# A nanobody at the surface of SRP19

The target was the 19 kDa protein of the signal recognition particle (SRP19) from Euryarchaeota, part of the machinery that directs new proteins to membranes. The site considered here was a largely helical surface with adjoining loops, rich in charged and polar side chains.

Target sequence: MKTIIWPVYIDSKKSRKEGRKIPKKEAVSSPSLSDISRAARKLNLSPKTENNKSFPGSWYDNSGRVIVERGEISKREILLKISNMIKGTRS

Starting nanobody: QVQLQESGGGLVQPGGSLRLSCSASGSTSSLFVMGWYRQALGKQRELVANINSNGNTNYIDSVKGRFTISRDNAKNMVYLQMNSLKPEDTAVYFCNALDLGLRPGRLVKDYWGQGTQVTVSS

Predicted starting complex, target first:
Amino acid sequence: MKTIIWPVYIDSKKSRKEGRKIPKKEAVSSPSLSDISRAARKLNLSPKTENNKSFPGSWYDNSGRVIVERGEISKREILLKISNMIKGTRS
Amino acid sequence: QVQLQESGGGLVQPGGSLRLSCSASGSTSSLFVMGWYRQALGKQRELVANINSNGNTNYIDSVKGRFTISRDNAKNMVYLQMNSLKPEDTAVYFCNALDLGLRPGRLVKDYWGQGTQVTVSS
Repeated sequence: MKTIIWPVYIDSKKSRKEGRKIPKKEAVSSPSLSDISRAARKLNLSPKTENNKSFPGSWYDNSGRVIVERGEISKREILLKISNMIKGTRS
Repeated sequence: QVQLQESGGGLVQPGGSLRLSCSASGSTSSLFVMGWYRQALGKQRELVANINSNGNTNYIDSVKGRFTISRDNAKNMVYLQMNSLKPEDTAVYFCNALDLGLRPGRLVKDYWGQGTQVTVSS
């Protein structure tokens, strides 16, 4: 099962109205595509990066996105794990 | 909490084979992903291959078709079969185990072995 991960989903500097999908305290500041892809690869999620894509509702953002292979892990858990992984790397 | 011990490194001629083994001990019940990284002299450590508890594997492009990662969950072992070795594969190989923290808010923690030298030279 493929899942699209937009940087806004886990960005602590974005509101839920802007697209954040996890609690602010679980999110990470200004995640890059590189941060997300690296975390996803370490989590064994087979990431694919697509640059120059815009999140619906923020089409001017042009943030890009990462597509991952979701096995047994729910979409929400994937977001939490990726955010947690990026936080661990930055510590 | 978790100790990783590698074995199987050594000196081999181009085209040869080596099998790396990694034993995980300690509080291993939460480990989700195990794998191998390598670091050549003067280079950054890079992922080579990893494998999750369900057997799903991931490889970097330069080793696909030549390296095979496998896992024995009952023995807490991960293996890297390395065939058709090239001088470019020369590096210190590190075992890695990733504790994903199954609850929200737990940080991901990884564990590393000491490394084993693989040298491919004529």

All structures were computed, and every change in binding reflects a model's judgment of the interface rather than a measurement. Residues are numbered sequentially along each chain, not by an antibody scheme. Each mutant was made from the best nanobody so far, called the parent.

## The CDR3 loop

The first mutant, Leu98Glu/Leu107Pro, replaced two CDR3 leucines whose contacts were unknown, since the starting nanobody had no reliable placement on the target. Introducing the pair was predicted to lower binding. The mutant could not be placed reliably either, so no contact explained the loss.

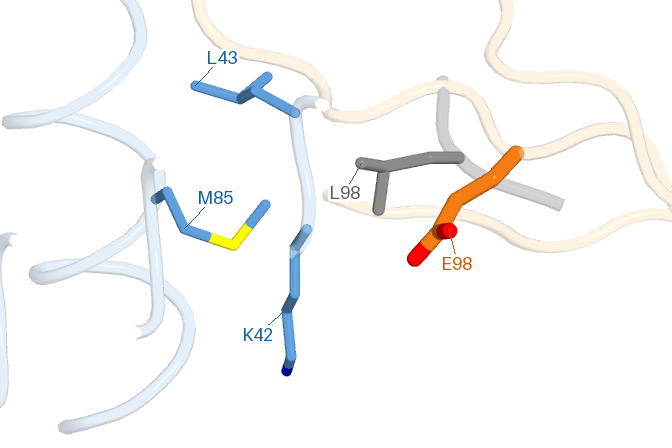
Leu98Glu near target Lys42, Leu43 and Met85, with the old side chain gray, the new one orange and target residues blue. In every panel, a dashed line is a polar contact in that particular model; only those that persist from model to model count as bonds in the text.

Arg103Leu exchanged a positive charge, also without known partners, for a hydrophobic group. The binder bearing it performed like the parent in the model and was not kept. Its position on the target remained uncertain.

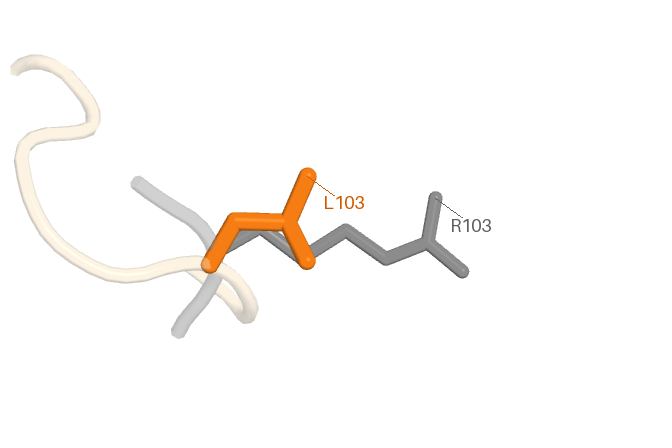
Arg103Leu, with the old binder laid onto the new pose and no target residue close enough to draw.

Leu98Glu was next built alone from the same unplaced parent. It was predicted to be the weaker binder. No dependable pose emerged, but the glutamate evidently sufficed for a loss, perhaps because this position favored a nonpolar group.

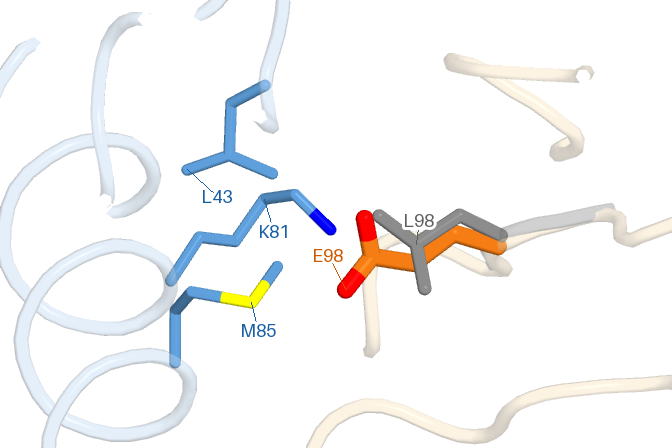
Leu98Glu with target Leu43, Lys81 and Met85, the old binder laid onto the new pose.

Leu98Phe gave that leucine's place to an aromatic ring. The modelled grip was no tighter or looser than before, and the pose stayed doubtful. The tolerance fitted a preference for hydrophobic side chains, and the starting sequence remained the parent.

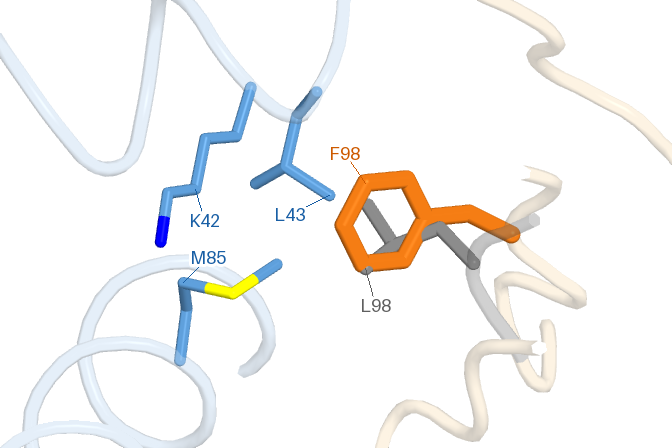
Leu98Phe near target Lys42, Leu43 and Met85.

## CDR2 and its neighbors

Asn54Lys put a positive charge in CDR2, where the asparagine had no assignable contacts. The mutant gained predicted affinity and became the parent. The binder now had a credible pose, with Lys54 forming a salt bridge to target Glu72, a pairing that may have helped settle its orientation.

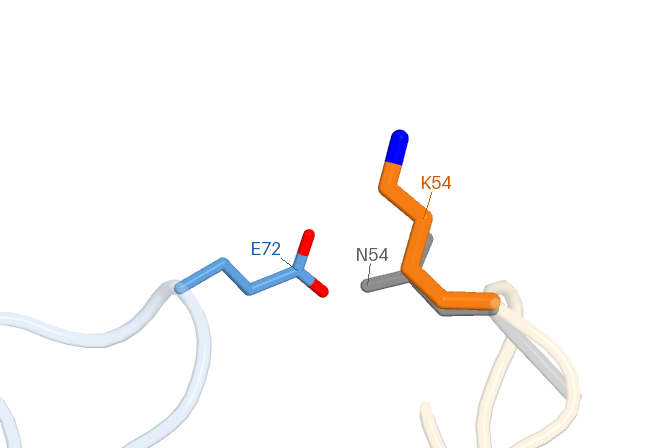
Asn54Lys beside target Glu72.

Phe32Tyr/Asn56Lys changed a CDR1 ring that rested on target Ile73 and a CDR2 residue whose backbone hydrogen-bonded to target Asn44. Introducing the pair was predicted to raise binding, and both were carried forward. Tyr32 and Lys56 preserved those contacts, while the longer lysine added hydrogen bonds to the backbone of target Asn44 and to target Ser46. The backbone of binder Arg106 also engaged target Lys81. Lysine's reach was a plausible cause, though the two mutations were not separated.

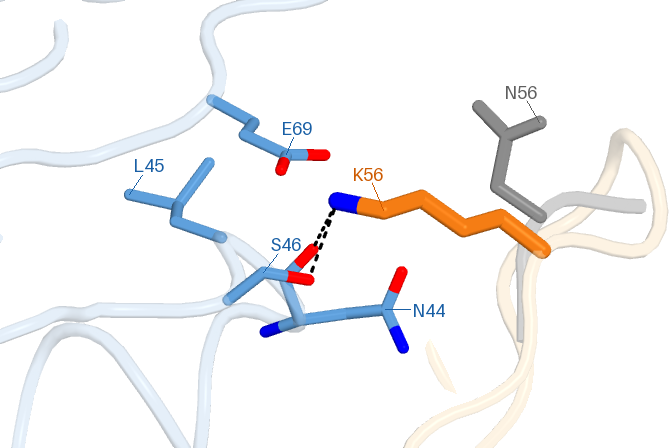
Asn56Lys with target Asn44, Leu45, Ser46 and Glu69.

Asn52Lys replaced an amide that hydrogen-bonded to target Asn44. The binder bearing it underperformed the parent in the model. Lys52 merely lay against Asn44, and binder Lys56 lost its bond to that residue's backbone. A short amide, able to donate and accept hydrogen bonds, probably fitted here better than a long cation.

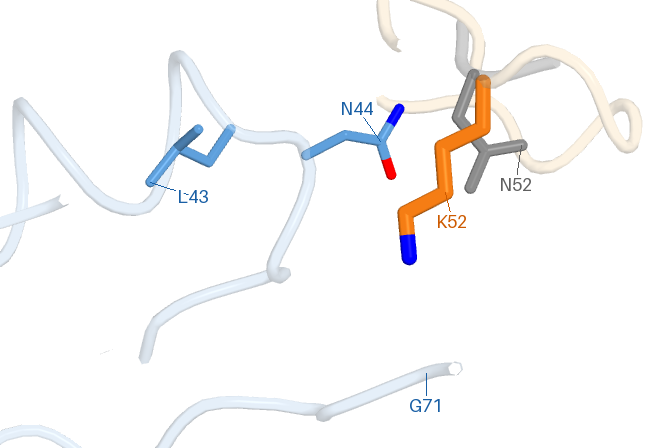
Asn52Lys with target Leu43, Asn44 and Gly71.

Arg106Trp altered the CDR3 residue whose backbone bonded to target Lys81. The mutant was predicted to be neither stronger nor weaker and was set aside. Trp106 only grazed Lys81, suggesting that the bond was dispensable or its loss was offset.

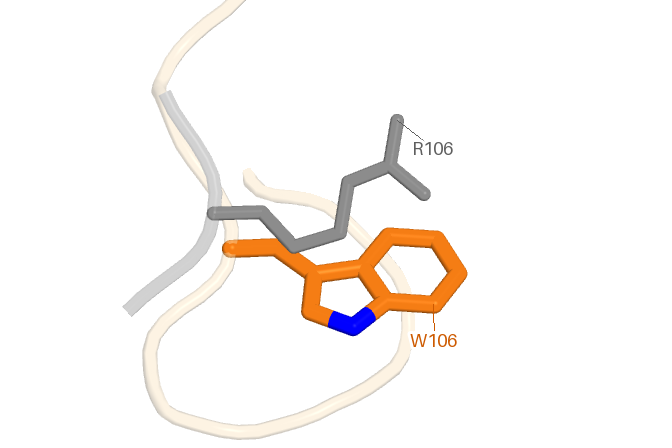
Arg106Trp, with no target residue near enough to show.

Asn58Glu changed a CDR2 residue that only brushed target Arg41 and Asn44. The modelled grip was tighter than before, and the mutant became the parent. Glu58 packed against target Ser46 and hydrogen-bonded to its backbone, while binder Asn52 gained packing on target Asn44. The longer side chain probably brought a good acceptor within reach of the backbone NH.

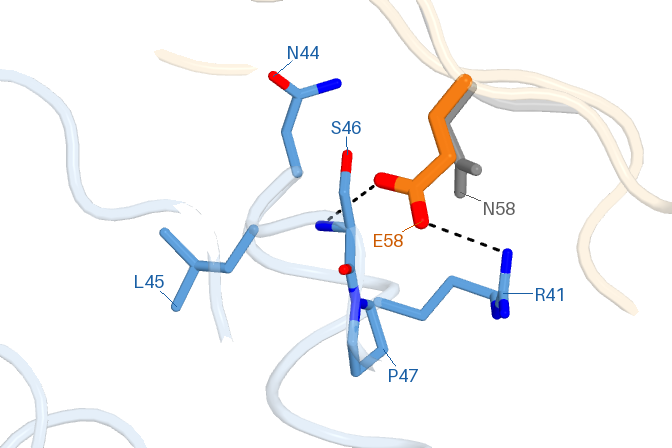
Asn58Glu with target Arg41, Asn44, Leu45, Ser46 and Pro47.

Lys54Gln/Lys56Val replaced the lysine paired with target Glu72 and the lysine bonded to target Asn44 and Ser46. The mutant lost predicted affinity. Gln54 scarcely reached Glu72, and Val56 retained only its own backbone's bond to Asn44. Glutamine has no charge and valine no polar tip, so either could have contributed.

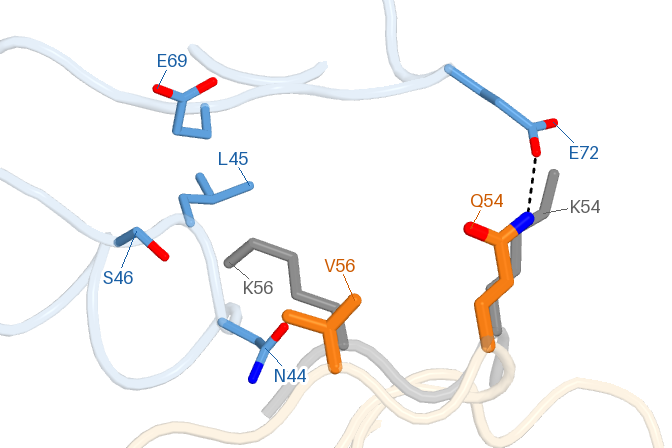
Lys54Gln and Lys56Val with target Asn44, Leu45, Ser46, Glu69 and Glu72.

Lys56Asn/Leu98Ile restored the original residue at 56, in place of the lysine spanning target Asn44 and Ser46, and changed a leucine that packed on target Lys42 and Leu43. Introducing the pair was predicted to lower binding. Asn56 still bonded to target Asn44, but neither to its backbone nor to Ser46, and Ile98 packed on Lys42 alone. Shorter reach and earlier branching were both possible causes.

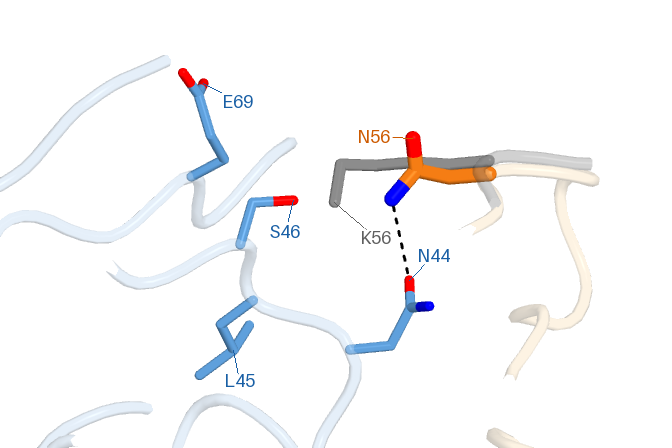
Lys56Asn with target Asn44, Leu45, Ser46 and Glu69.

## CDR3 along the target helices

Leu107Pro/Asp110Glu changed a leucine lying on target Asn84 and an aspartate salt-bridged to target Lys42. The binder bearing both outperformed the parent in the model and replaced it. Pro107 made only glancing contact with target Lys81 and Asn84, while Glu110 kept the salt bridge and also packed on Lys42. Glutamate's extra methylene may have improved the fit, or proline may have stiffened the loop.

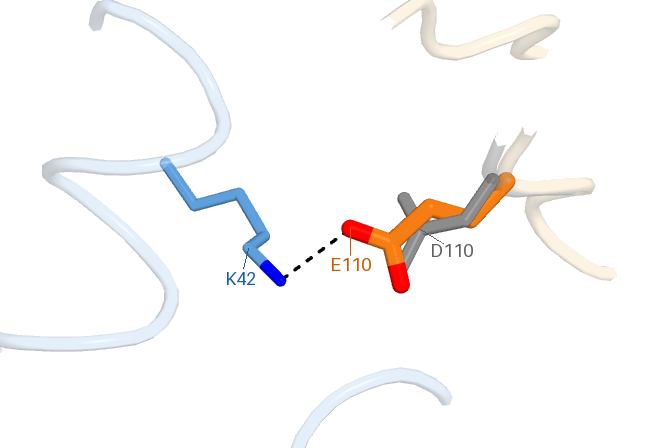
Asp110Glu beside target Lys42.

Arg103Asn shortened and neutralized a residue that just skimmed target Glu77 and Lys81. The mutant was predicted to be neither stronger nor weaker and was not retained. Asn103 made the same faint contacts, so the charge apparently mattered little.

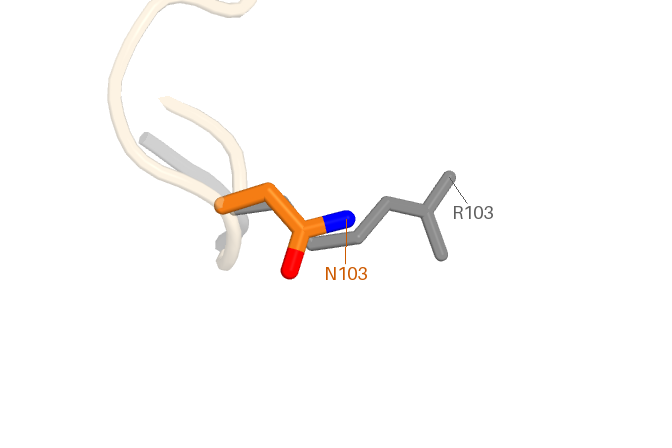
Arg103Asn, with no target residue within drawing range.

Arg103Gly removed that lightly engaged side chain altogether. The modelled grip was no tighter or looser, and the parent stood. Gly103 still skimmed the same residues. The backbone of binder Gly101 gained a bond to target Lys81 as that of binder Gly105 lost one to target Glu77, changes that may have cancelled.

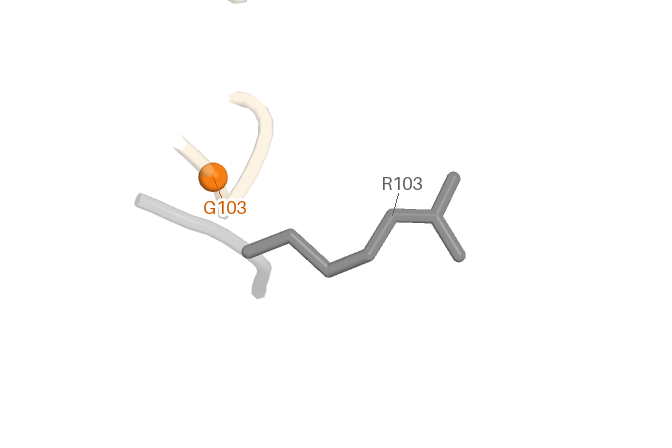
Arg103Gly, with no target residue close enough to appear.

Asn52Leu/Val108Glu replaced the amide that bonded to and packed on target Asn44, along with a valine that rested on target Lys81 and Met85 and bonded through its backbone to target Asn84. The mutant suffered a large loss of predicted affinity and could no longer be placed with confidence. Leucine cannot supply the amide's hydrogen bond, and glutamate may have put charge into a nonpolar contact, but their shares of the loss were unknown.

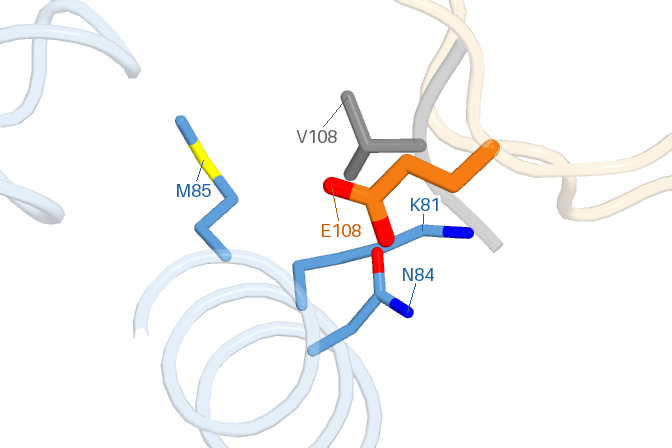
Val108Glu with target Lys81, Asn84 and Met85, the mutant laid onto the earlier design's pose.

Leu31Ile/Gly105Thr changed a CDR1 residue with no persistent target contact and the glycine whose backbone bonded to target Glu77. Introducing the pair was predicted to raise binding, and both were kept. Ile31 likewise had no steady partner, and Thr105 gave up the bond for slight contact with target Glu26, Arg76 and Leu80. However, binder Pro104 now packed on target Glu77, and the backbones of binder Arg103 and Pro104 bonded to target Lys81. Threonine may have reshaped the loop, although a contribution from Ile31 could not be excluded.

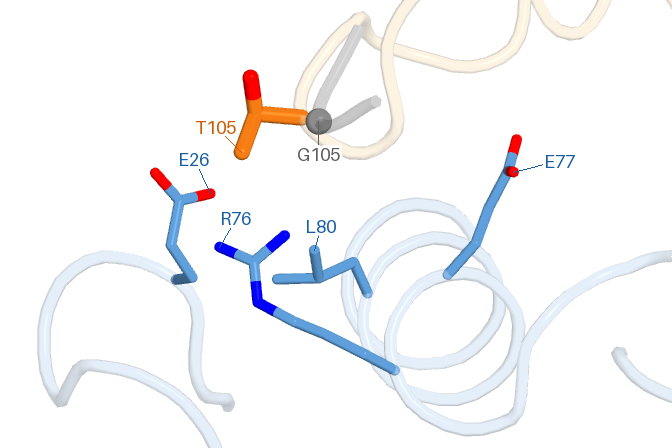
Gly105Thr with target Glu26, Arg76, Glu77 and Leu80.

## The assembled interface

The best design carried Leu31Ile/Phe32Tyr/Asn54Lys/Asn56Lys/Asn58Glu/Gly105Thr/Leu107Pro/Asp110Glu. It was predicted to bind far better than the starting nanobody, with a confidently modelled interface.

Final sequence: QVQLQESGGGLVQPGGSLRLSCSASGSTSSIYVMGWYRQALGKQRELVANINSKGKTEYIDSVKGRFTISRDNAKNMVYLQMNSLKPEDTAVYFCNALDLGLRPTRPVKEYWGQGTQVTVSS

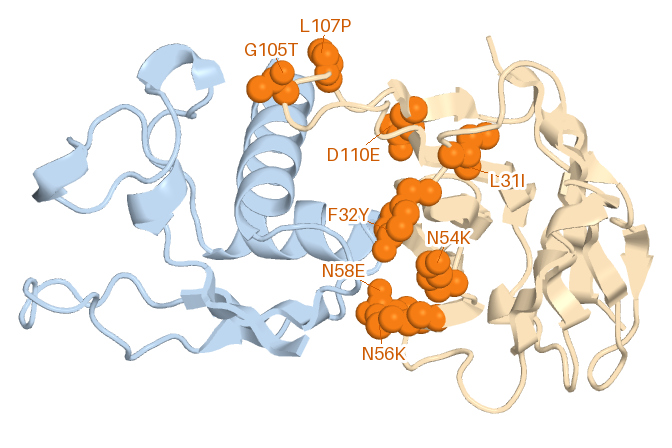
The final complex, with the target pale blue, the binder pale orange and side chains that differ from the start as orange spheres.

The predictions favored a polar CDR2 around target Asn44 and Ser46: short amides at binder positions 50 and 52, a long donor at 56 and an acidic acceptor at 58. Lysine at 54 helped early, although its bridge to target Glu72 was not among the final contacts.

They also favored nonpolar packing, with binder Leu98 on target Lys42 and Leu43, Val108 on target Lys81 and Met85, and an aromatic ring at 32 on target Ile73. The unvaried binder residues Val33, Tyr37 and Leu47 covered the target from Arg41 to Asn44. An acid at binder position 110 paired with target Lys42, while the CDR3 backbone held target Lys81, leaving latitude in the side chains at 103 and 106.

The predictions argued most directly against glutamate at binder position 98 and lysine at 52. On the evidence of paired mutations only, they also discouraged leucine at 52, charge at 108, isoleucine at 98 and giving up the lysines at 54 and 56.